A nanobody against a DUF370 domain-containing protein from Bacillota

A loop methionine marked the binding site on this DUF370 domain-containing protein, forming a nonpolar patch with nearby strand residues beside a helix bearing charged side chains. Every structure and outcome here was computed from models of the interface, and none was measured.

Target sequence: MLLHIGGDTVVRTGDIIGIFDMDTSTVGKATRDFLTKAEQQKRVQYVNYDLPKSYVLTKETVYISPLNVSTLIKRWK

Starting nanobody: QVQLVESGGGLVQPGRSLRLSCAASGYTIRYSLMAWYRQAPGKQRELVASINSGGNAAYADSVKGRFTISRDNGKNTVYLQMNSLKPEDTAVYYCNVGLLGYWGQGTQVTVSS

A model of the two together, with the target as the first chain:
């Protein structure tokens, strides 16, 4: 199953570890360390250049999406 | 260990300009999505501007054309140039490392006649 996360970007739902609100999500130290490495290793993909509202975490890539979490959850059946 | 320190806030008249700075220490911002948020009294914090690691900026509709976010990776600093300020821009402005949830203490901007 594929999830459309904005623009032309789709992600396999089986690859998704989590979907997070950019403004309000609190992350623990382990998740923060993972995200820090992803930024430094350039494993962060911007879906487009609109204001970021959410990020979709997978094993390899962190996707920054202009769609809010509620929209992504609706699309995920 | 990681600190973000905002500066440049103040009291100004409508139509004037301010430039905010956010100096980071204990963390190198070169590859990070950086953002400015603001929170007015009684309101929820809102995203005002973001700049990705490639230098692409995005803005809330309420500030488009008036505010400019920029970054200087060599100084490990992010800026927010605020032109044509309005009373509605009155808020505490916070700098943020978007994915990592590091926040500064904020700087007050007051636009009042």
């Amino acid at each position: 199953m594929l999830l459309h996360i904005g623009g032309d970007t789709v992600v396999r739902t089986g690859d998704i570890i989590g979907i997070f609100d950019m403004d309000t999500s609190t992350v623990g130290k382990a998740t923060r360390d993972f995200l820090t490495k992803a930024e430094q290793q350039k494993r962060v993909q911007y879906v487009n250049y609109d204001l970021p509202k959410s990020y979709v975490l997978t094993k390899e890539t962190v996707y920054i999406s202009p769609l809010n979490v509620s929209t992504l959850i609706k699309r995920w059946k | 260990q990681v600190q973000l320190v905002e500066s440049g806030g103040g009291l100004v008249q409508p139509g004037r300009s301010l430039r905010l700075s956010c100096a980071a220490s204990g963390y190198t911002i070169r590859y990070s999505l950086m953002a400015w948020y603001r929170q007015a009294p009684g309101k929820q914090r809102e995203l005002v501007a973001s700049i990705n690691s490639g230098g692409n900026a995005a803005y809330a509709d309420s500030v488009k054309g008036r505010f400019t976010i920029s970054r200087d990776n060599g100084k490990n600093t992010v800026y927010l140039q605020m032109n044509s300020l309005k009373p509605e821009d009155t808020a505490v402005y916070y700098c943020n490392v978007g994915l990592l949830g590091y926040w500064g203490q904020g700087t007050q901007v007051t636009v009042s006649s």

Numbering runs sequentially along each chain, without an antibody scheme. Every change was made in the nanobody, and each step was compared with the template, the best design up to that point.

Step 1 was L33R+A58S+L100K. L33 in CDR1 had rested on target M22, Y46, P52 and I64, and A58 in CDR2 on target D50 and L51. L100 in CDR3 had touched target R32, L35 and T36, with a backbone hydrogen bond to R32. Predicted binding fell sharply, and the complex could not be modelled reliably. Placing charges against largely nonpolar surfaces was a plausible cause, though no single change could be blamed.

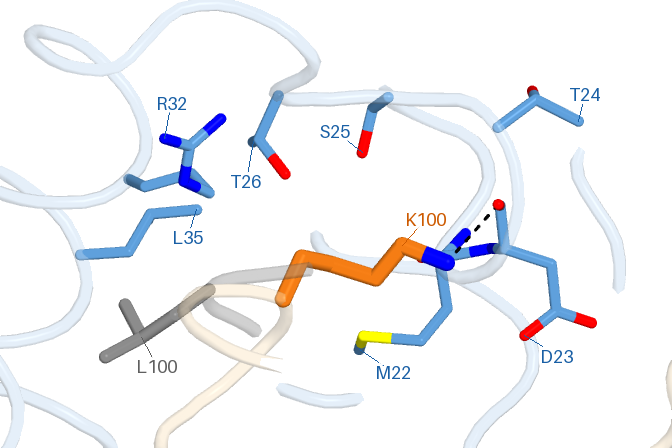
L100K near target R32 and L35, with the old side chain gray, the new one orange and target residues blue. Each close-up shows one of several predicted models, with close polar atoms joined by dashes; the text follows the consensus of the predictions, so the two can differ.

Step 2 combined S32K+S53W+L99Y. S32 in CDR1 had hydrogen-bonded to target E39, and S53 in CDR2 had grazed target Y46. L99 in CDR3 had sat among target M22, E39, V44, Y55, V62 and I64. The modelled interaction got much weaker, with no dependable binding orientation. All three replacements were larger, so crowding may have been responsible.

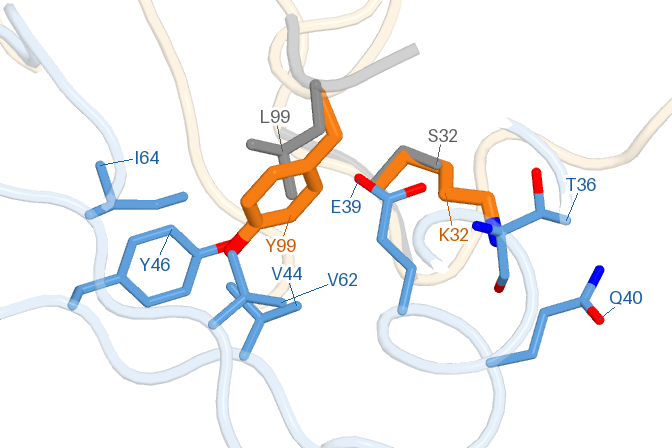
L99Y and S32K near target E39, V44, V62 and I64, with the variant laid onto the earlier design's pose.

Step 3 made L99M alone, replacing the leucine in that mostly hydrophobic pocket. Predicted binding was essentially unchanged, and the starting design remained the template. Methionine kept the leucine's partners, reached target L35 and made a backbone hydrogen bond to target Y55, but these additions brought no clear benefit.

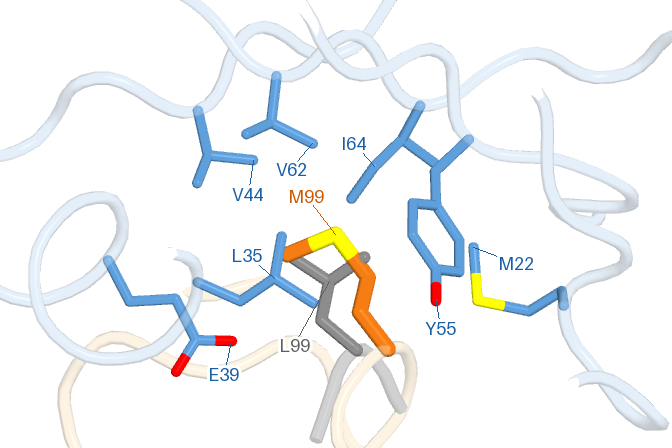
L99M among target M22, L35, V44, Y55, V62 and I64.

In step 4, Y27W+N52I+A58L replaced a CDR1 tyrosine hydrogen-bonded to target E39, a CDR2 asparagine against target Y46, and the alanine beside target D50 and L51. Computed binding went down steeply, and the nanobody's placement became uncertain. Losing the tyrosine hydroxyl or overfilling the space at 58 could each have contributed.

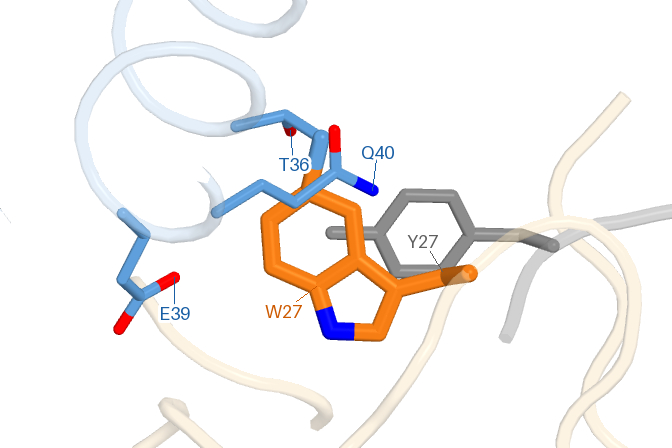
Y27W beside target T36, E39 and Q40.

Step 5 was G98M, at a CDR3 glycine that had only brushed target M22. Predicted affinity increased, and this design became the template. The methionine lay against target M22 and P52, probably covering nonpolar surface that glycine, with no side chain, had left open. Elsewhere, binder Y27 gained a hydrogen bond to target Q40, while framework L47 lost contact with target P52.

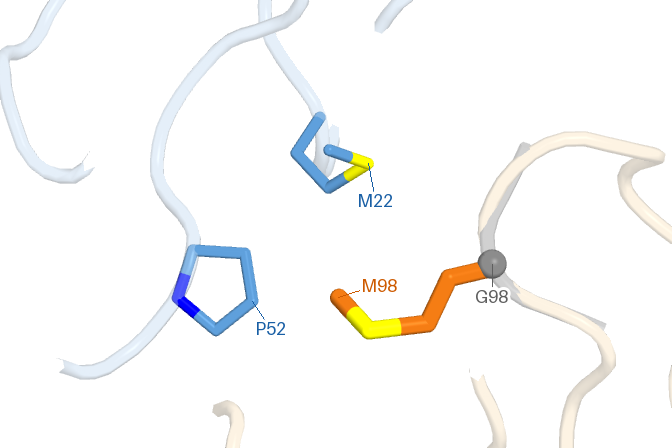
G98M with target M22 and P52.

Step 6 repeated L99M on the new template, where the leucine touched target M22, V44, Y55, V62 and I64. Predicted binding was improved, and the change was carried forward. M99 reached target L35 and let go of V44, and binder Y31 gained contact with target E39. Hydrogen bonds from binder Y27 to target Q40 and binder S53 to target Y46 were lost, as was binder L100's contact with target T36. That mixed exchange did not explain the gain, but comparison with step 3 suggested that the flexible methionine fitted better with M98 next door.

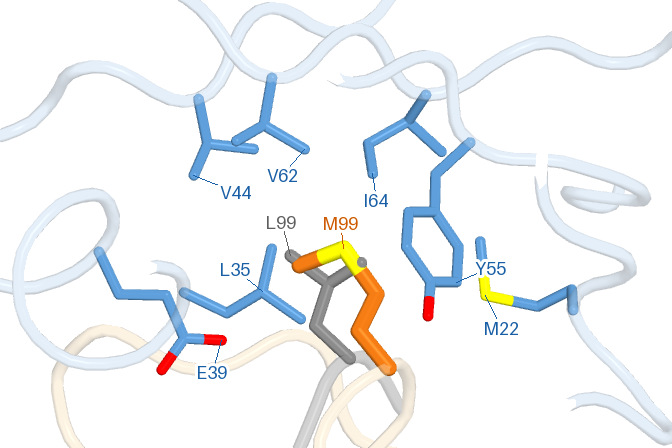
L99M in the pocket of target M22, L35, Y55, V62 and I64.

Step 7 introduced A58I+Y59V+L100Y. A58 had met target D50 and L51, Y59 in CDR2 had skimmed target L51, and L100 had lain against target R32 and L35, its backbone bonded to R32. The set was predicted to weaken binding greatly, and no trustworthy complex emerged. Extra bulk at 58 or 100 may have been hard to accommodate.

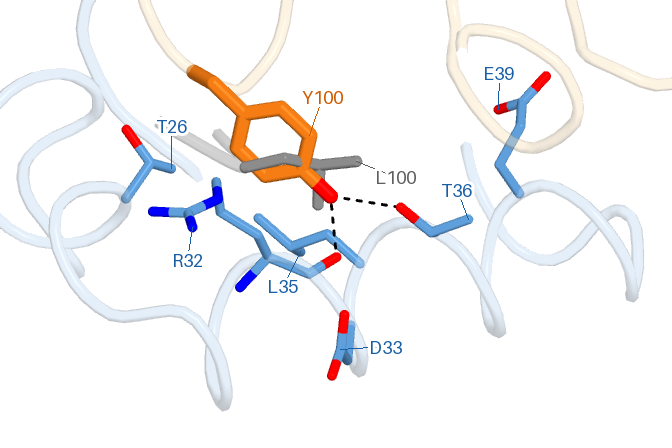
L100Y near target R32, L35 and T36.

Step 8 tested S53R, at the serine on the fringe of target Y46. Predicted affinity decreased markedly. The arginine lay against target K42, bringing two positive charges together, and binder M99 lost contact with target V62. In this setting, repulsion without compensating hydrogen bonds was the likely cost.

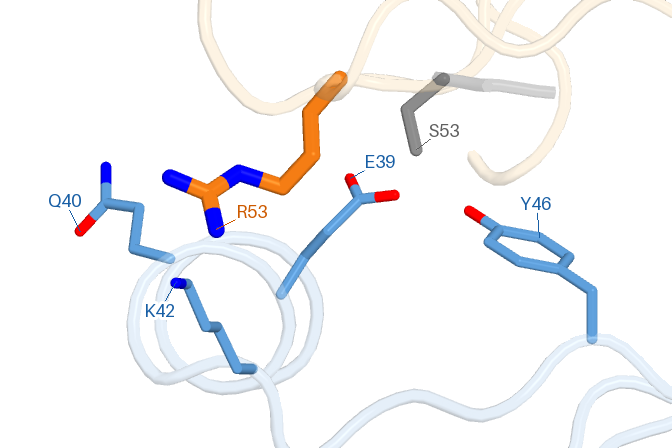
S53R near target K42 and Y46.

Step 9, Y102E, replaced the CDR3 tyrosine that leaned on target R32. The modelled interaction got far weaker. The glutamate stayed against R32 and formed a salt bridge with it, while binder M99 again lost target V62. An exposed charge pair competes with water, and it may have been worth less than an aromatic ring against the arginine.

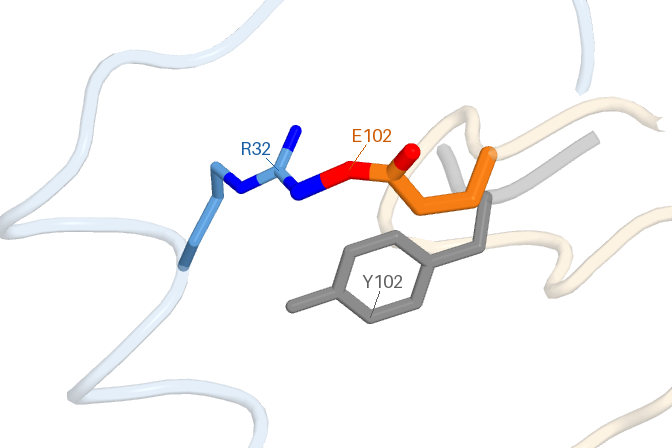
Y102E next to target R32.

Step 10 was Y31N, at a CDR1 tyrosine touching target E39 and Q40. Computed binding stayed about level, so the template was kept. Asparagine held on to E39 alone, suggesting that the ring's contact with Q40 had contributed little.

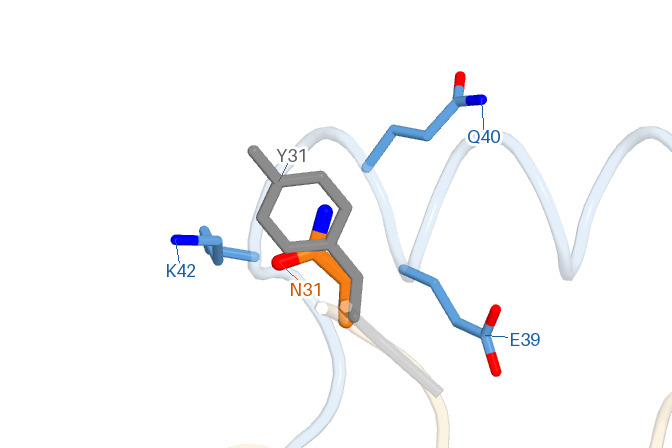
Y31N near target E39, Q40 and K42.

Step 11 joined S53G+Y59L+M98S. S53 and Y59 had made marginal contact with target Y46 and L51, respectively, and M98 had covered target M22 and P52. Predicted binding was greatly reduced. G53 and L59 stayed marginal, S98 reached only M22, and binder A58 lost target D50. Uncovering P52 fitted the lesson of step 5, although glycine could also have loosened CDR2.

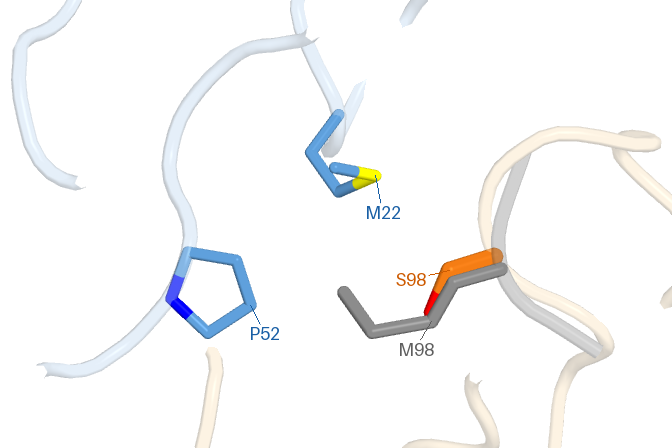
M98S with target M22 and P52.

Step 12 made N52M+M99L+Y102E. N52 had adjoined target Y46, M99 had touched target M22, L35, Y55, V62 and I64, and Y102 had rested on target R32. Computed binding dropped a long way. M52 added target Y49, L99 traded target L35 for E39 and V44, and E102 formed a salt bridge with R32. Binder Y31 lost target E39. Y102E had been costly alone and might have accounted for much of the decline.

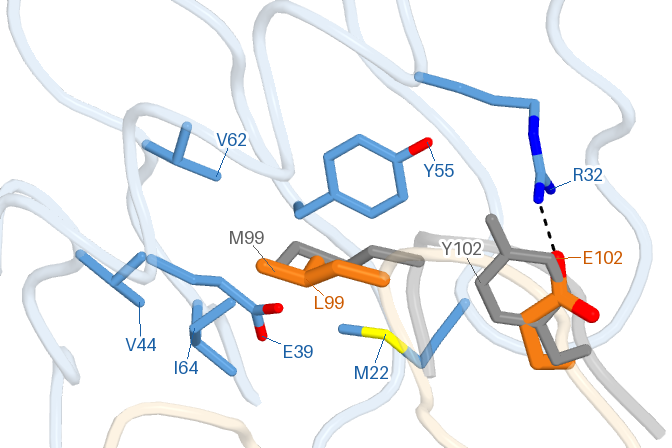
M99L and Y102E with target M22, R32, V44, Y55, V62 and I64.

Step 13 was T28D, at a CDR1 threonine with no consistent partner on the target. Predicted affinity hardly moved, and the change was not kept. Aspartate found no partner either, as expected for a position outside the interface.

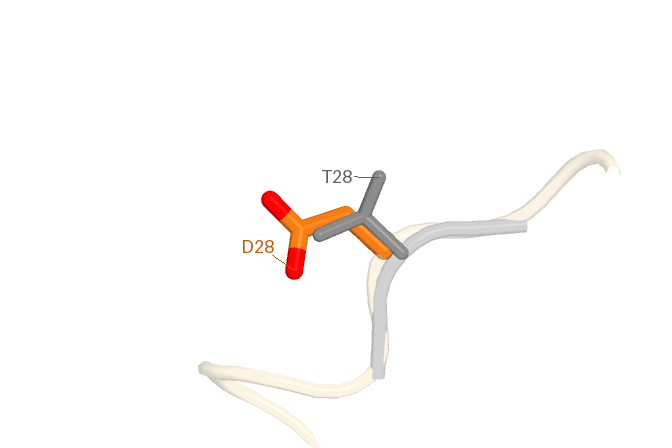
T28D, with no target residue close enough to be drawn.

In step 14, Y102M again replaced the ring lying against target R32. This was predicted to weaken binding substantially. Methionine made no lasting contact with the target. With step 9, the result suggested that neither a negative charge nor a flexible nonpolar chain could replace tyrosine, whose flat ring can support an arginine's guanidinium group.

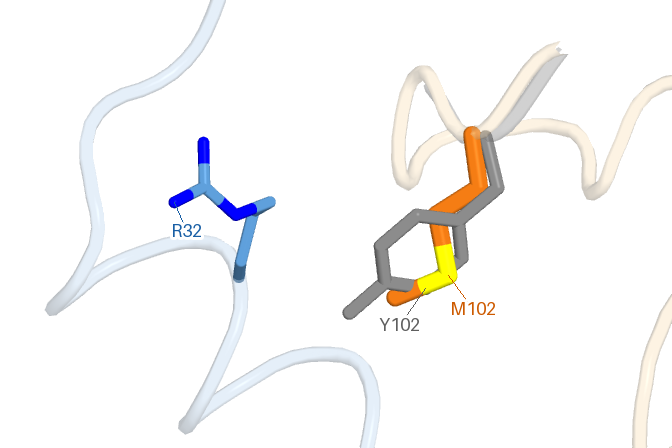
Y102M near target R32.

Step 15 combined T28D+M98Q+M99L. T28 had stood clear of the target, M98 had covered target M22 and P52, and M99 had occupied the pocket, reaching target L35. The modelled interaction got weaker. D28 remained free, Q98 kept only M22, and L99 exchanged L35 for V44. Binder L33 lost target P52 but gained M22 and a backbone hydrogen bond to E39, binder Y27 gained target T36, and binder Y31 lost target E39. Since T28D had been neutral alone, removing the methionines was the likelier cause.

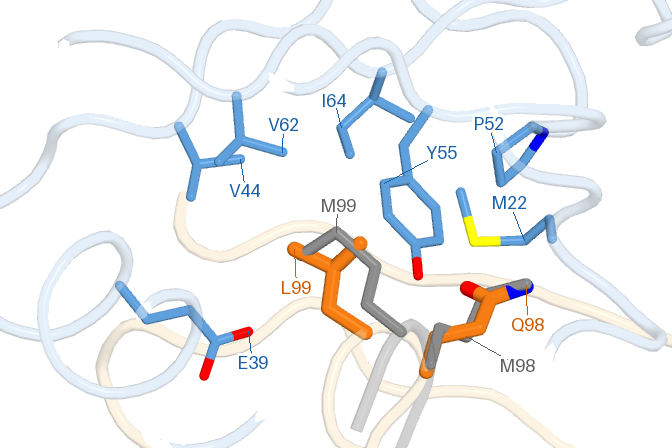
M99L and M98Q with target M22, V44, P52, Y55, V62 and I64.

Step 16 was R30S+Y31N+S53R. R30 in CDR1 had lacked a regular partner, Y31 had touched target E39 and Q40, and S53 had grazed target Y46. Computed binding went up, and all three changes entered the template. S30 stayed free, and N31 met target E39 and K42. R53 lay along target K42 and Y46, hydrogen-bonding to the backbone of target V44 and, through both side chain and backbone, to Y46. Binder Y27 gained target T36 and binder M99 gained target V44, while binder L100 eased off target R32 but kept its backbone bond.

S53R alone had lowered predicted binding and Y31N alone had been neutral, so the gain appeared to depend on the combination. A smaller residue at 31 may have given the arginine room, and removing R30 may have eased the local positive charge.

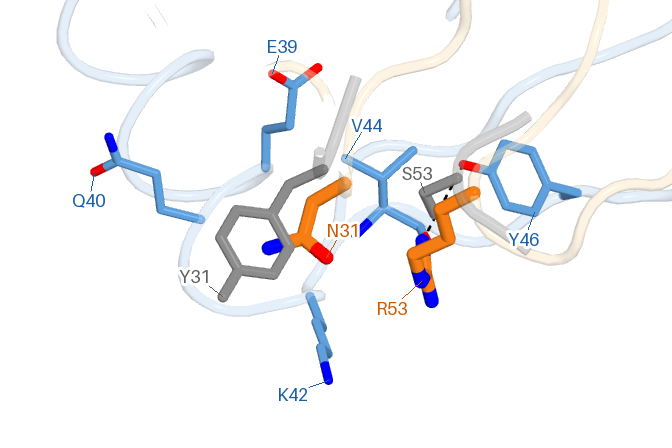
Y31N and S53R with target E39, K42, V44 and Y46.

Step 17, N31K, replaced the asparagine beside target E39 and K42. Predicted affinity decreased sharply. Lysine turned to target Q40 and hydrogen-bonded to its backbone, and binder L100 regained contact with target R32. However, binder R53 lost its side-chain hydrogen bonds to target V44 and Y46, and binder Y27 lost target T36. A long, positive side chain near target K42 probably unsettled the arginine's arrangement.

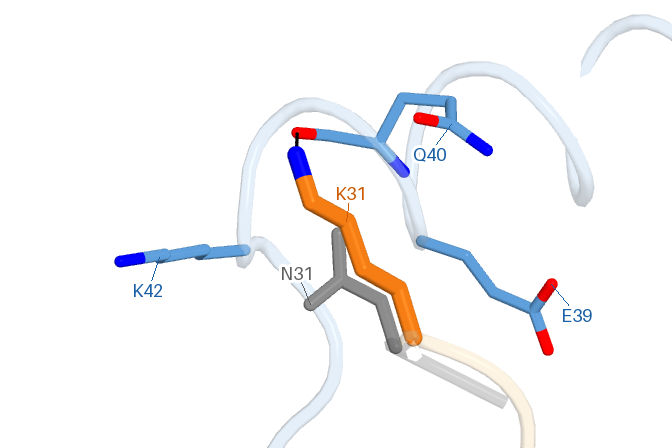
N31K near target E39, Q40 and K42.

The best design came from step 16 and carried R30S+Y31N+S53R+G98M+L99M. Its predicted binding was far stronger than that of the starting nanobody, and its interface was modelled with confidence.

Final nanobody: QVQLVESGGGLVQPGRSLRLSCAASGYTISNSLMAWYRQAPGKQRELVASINRGGNAAYADSVKGRFTISRDNGKNTVYLQMNSLKPEDTAVYYCNVMMLGYWGQGTQVTVSS

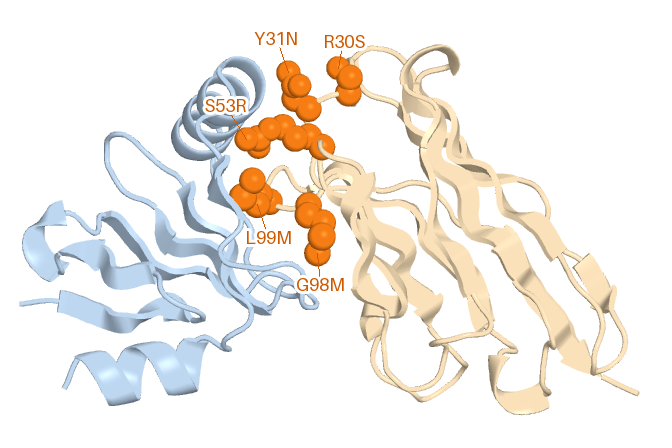
The whole final complex, with the target pale blue, the nanobody pale orange and side chains that differ from the start as orange spheres.

Overall, the predictions favored flexible nonpolar side chains in CDR3: methionine at 98 over target M22 and P52, and with it methionine at 99 among target M22, L35, V44, Y55, V62 and I64. They favored tyrosine at 102 against target R32, and arginine at 53 bonded to target V44 and Y46, the latter only in the company of S30 and N31.

The favored design also kept binder Y27 and S32 hydrogen-bonded to target E39, and framework Y37 to target D23. Binder L33 covered target Y46, P52 and I64, A58 sat against target D50 and L51, and L100 lay on target L35 with its backbone bonded to R32. None of these binder residues was changed alone, so their individual requirements remained uncertain.

The predictions argued against glutamate or methionine at 102, lysine at 31 beside R53, and arginine at 53 with R30 and Y31 still present. Less directly, they disfavored polar residues at 98 and combinations that put charge or bulk into the existing close contacts.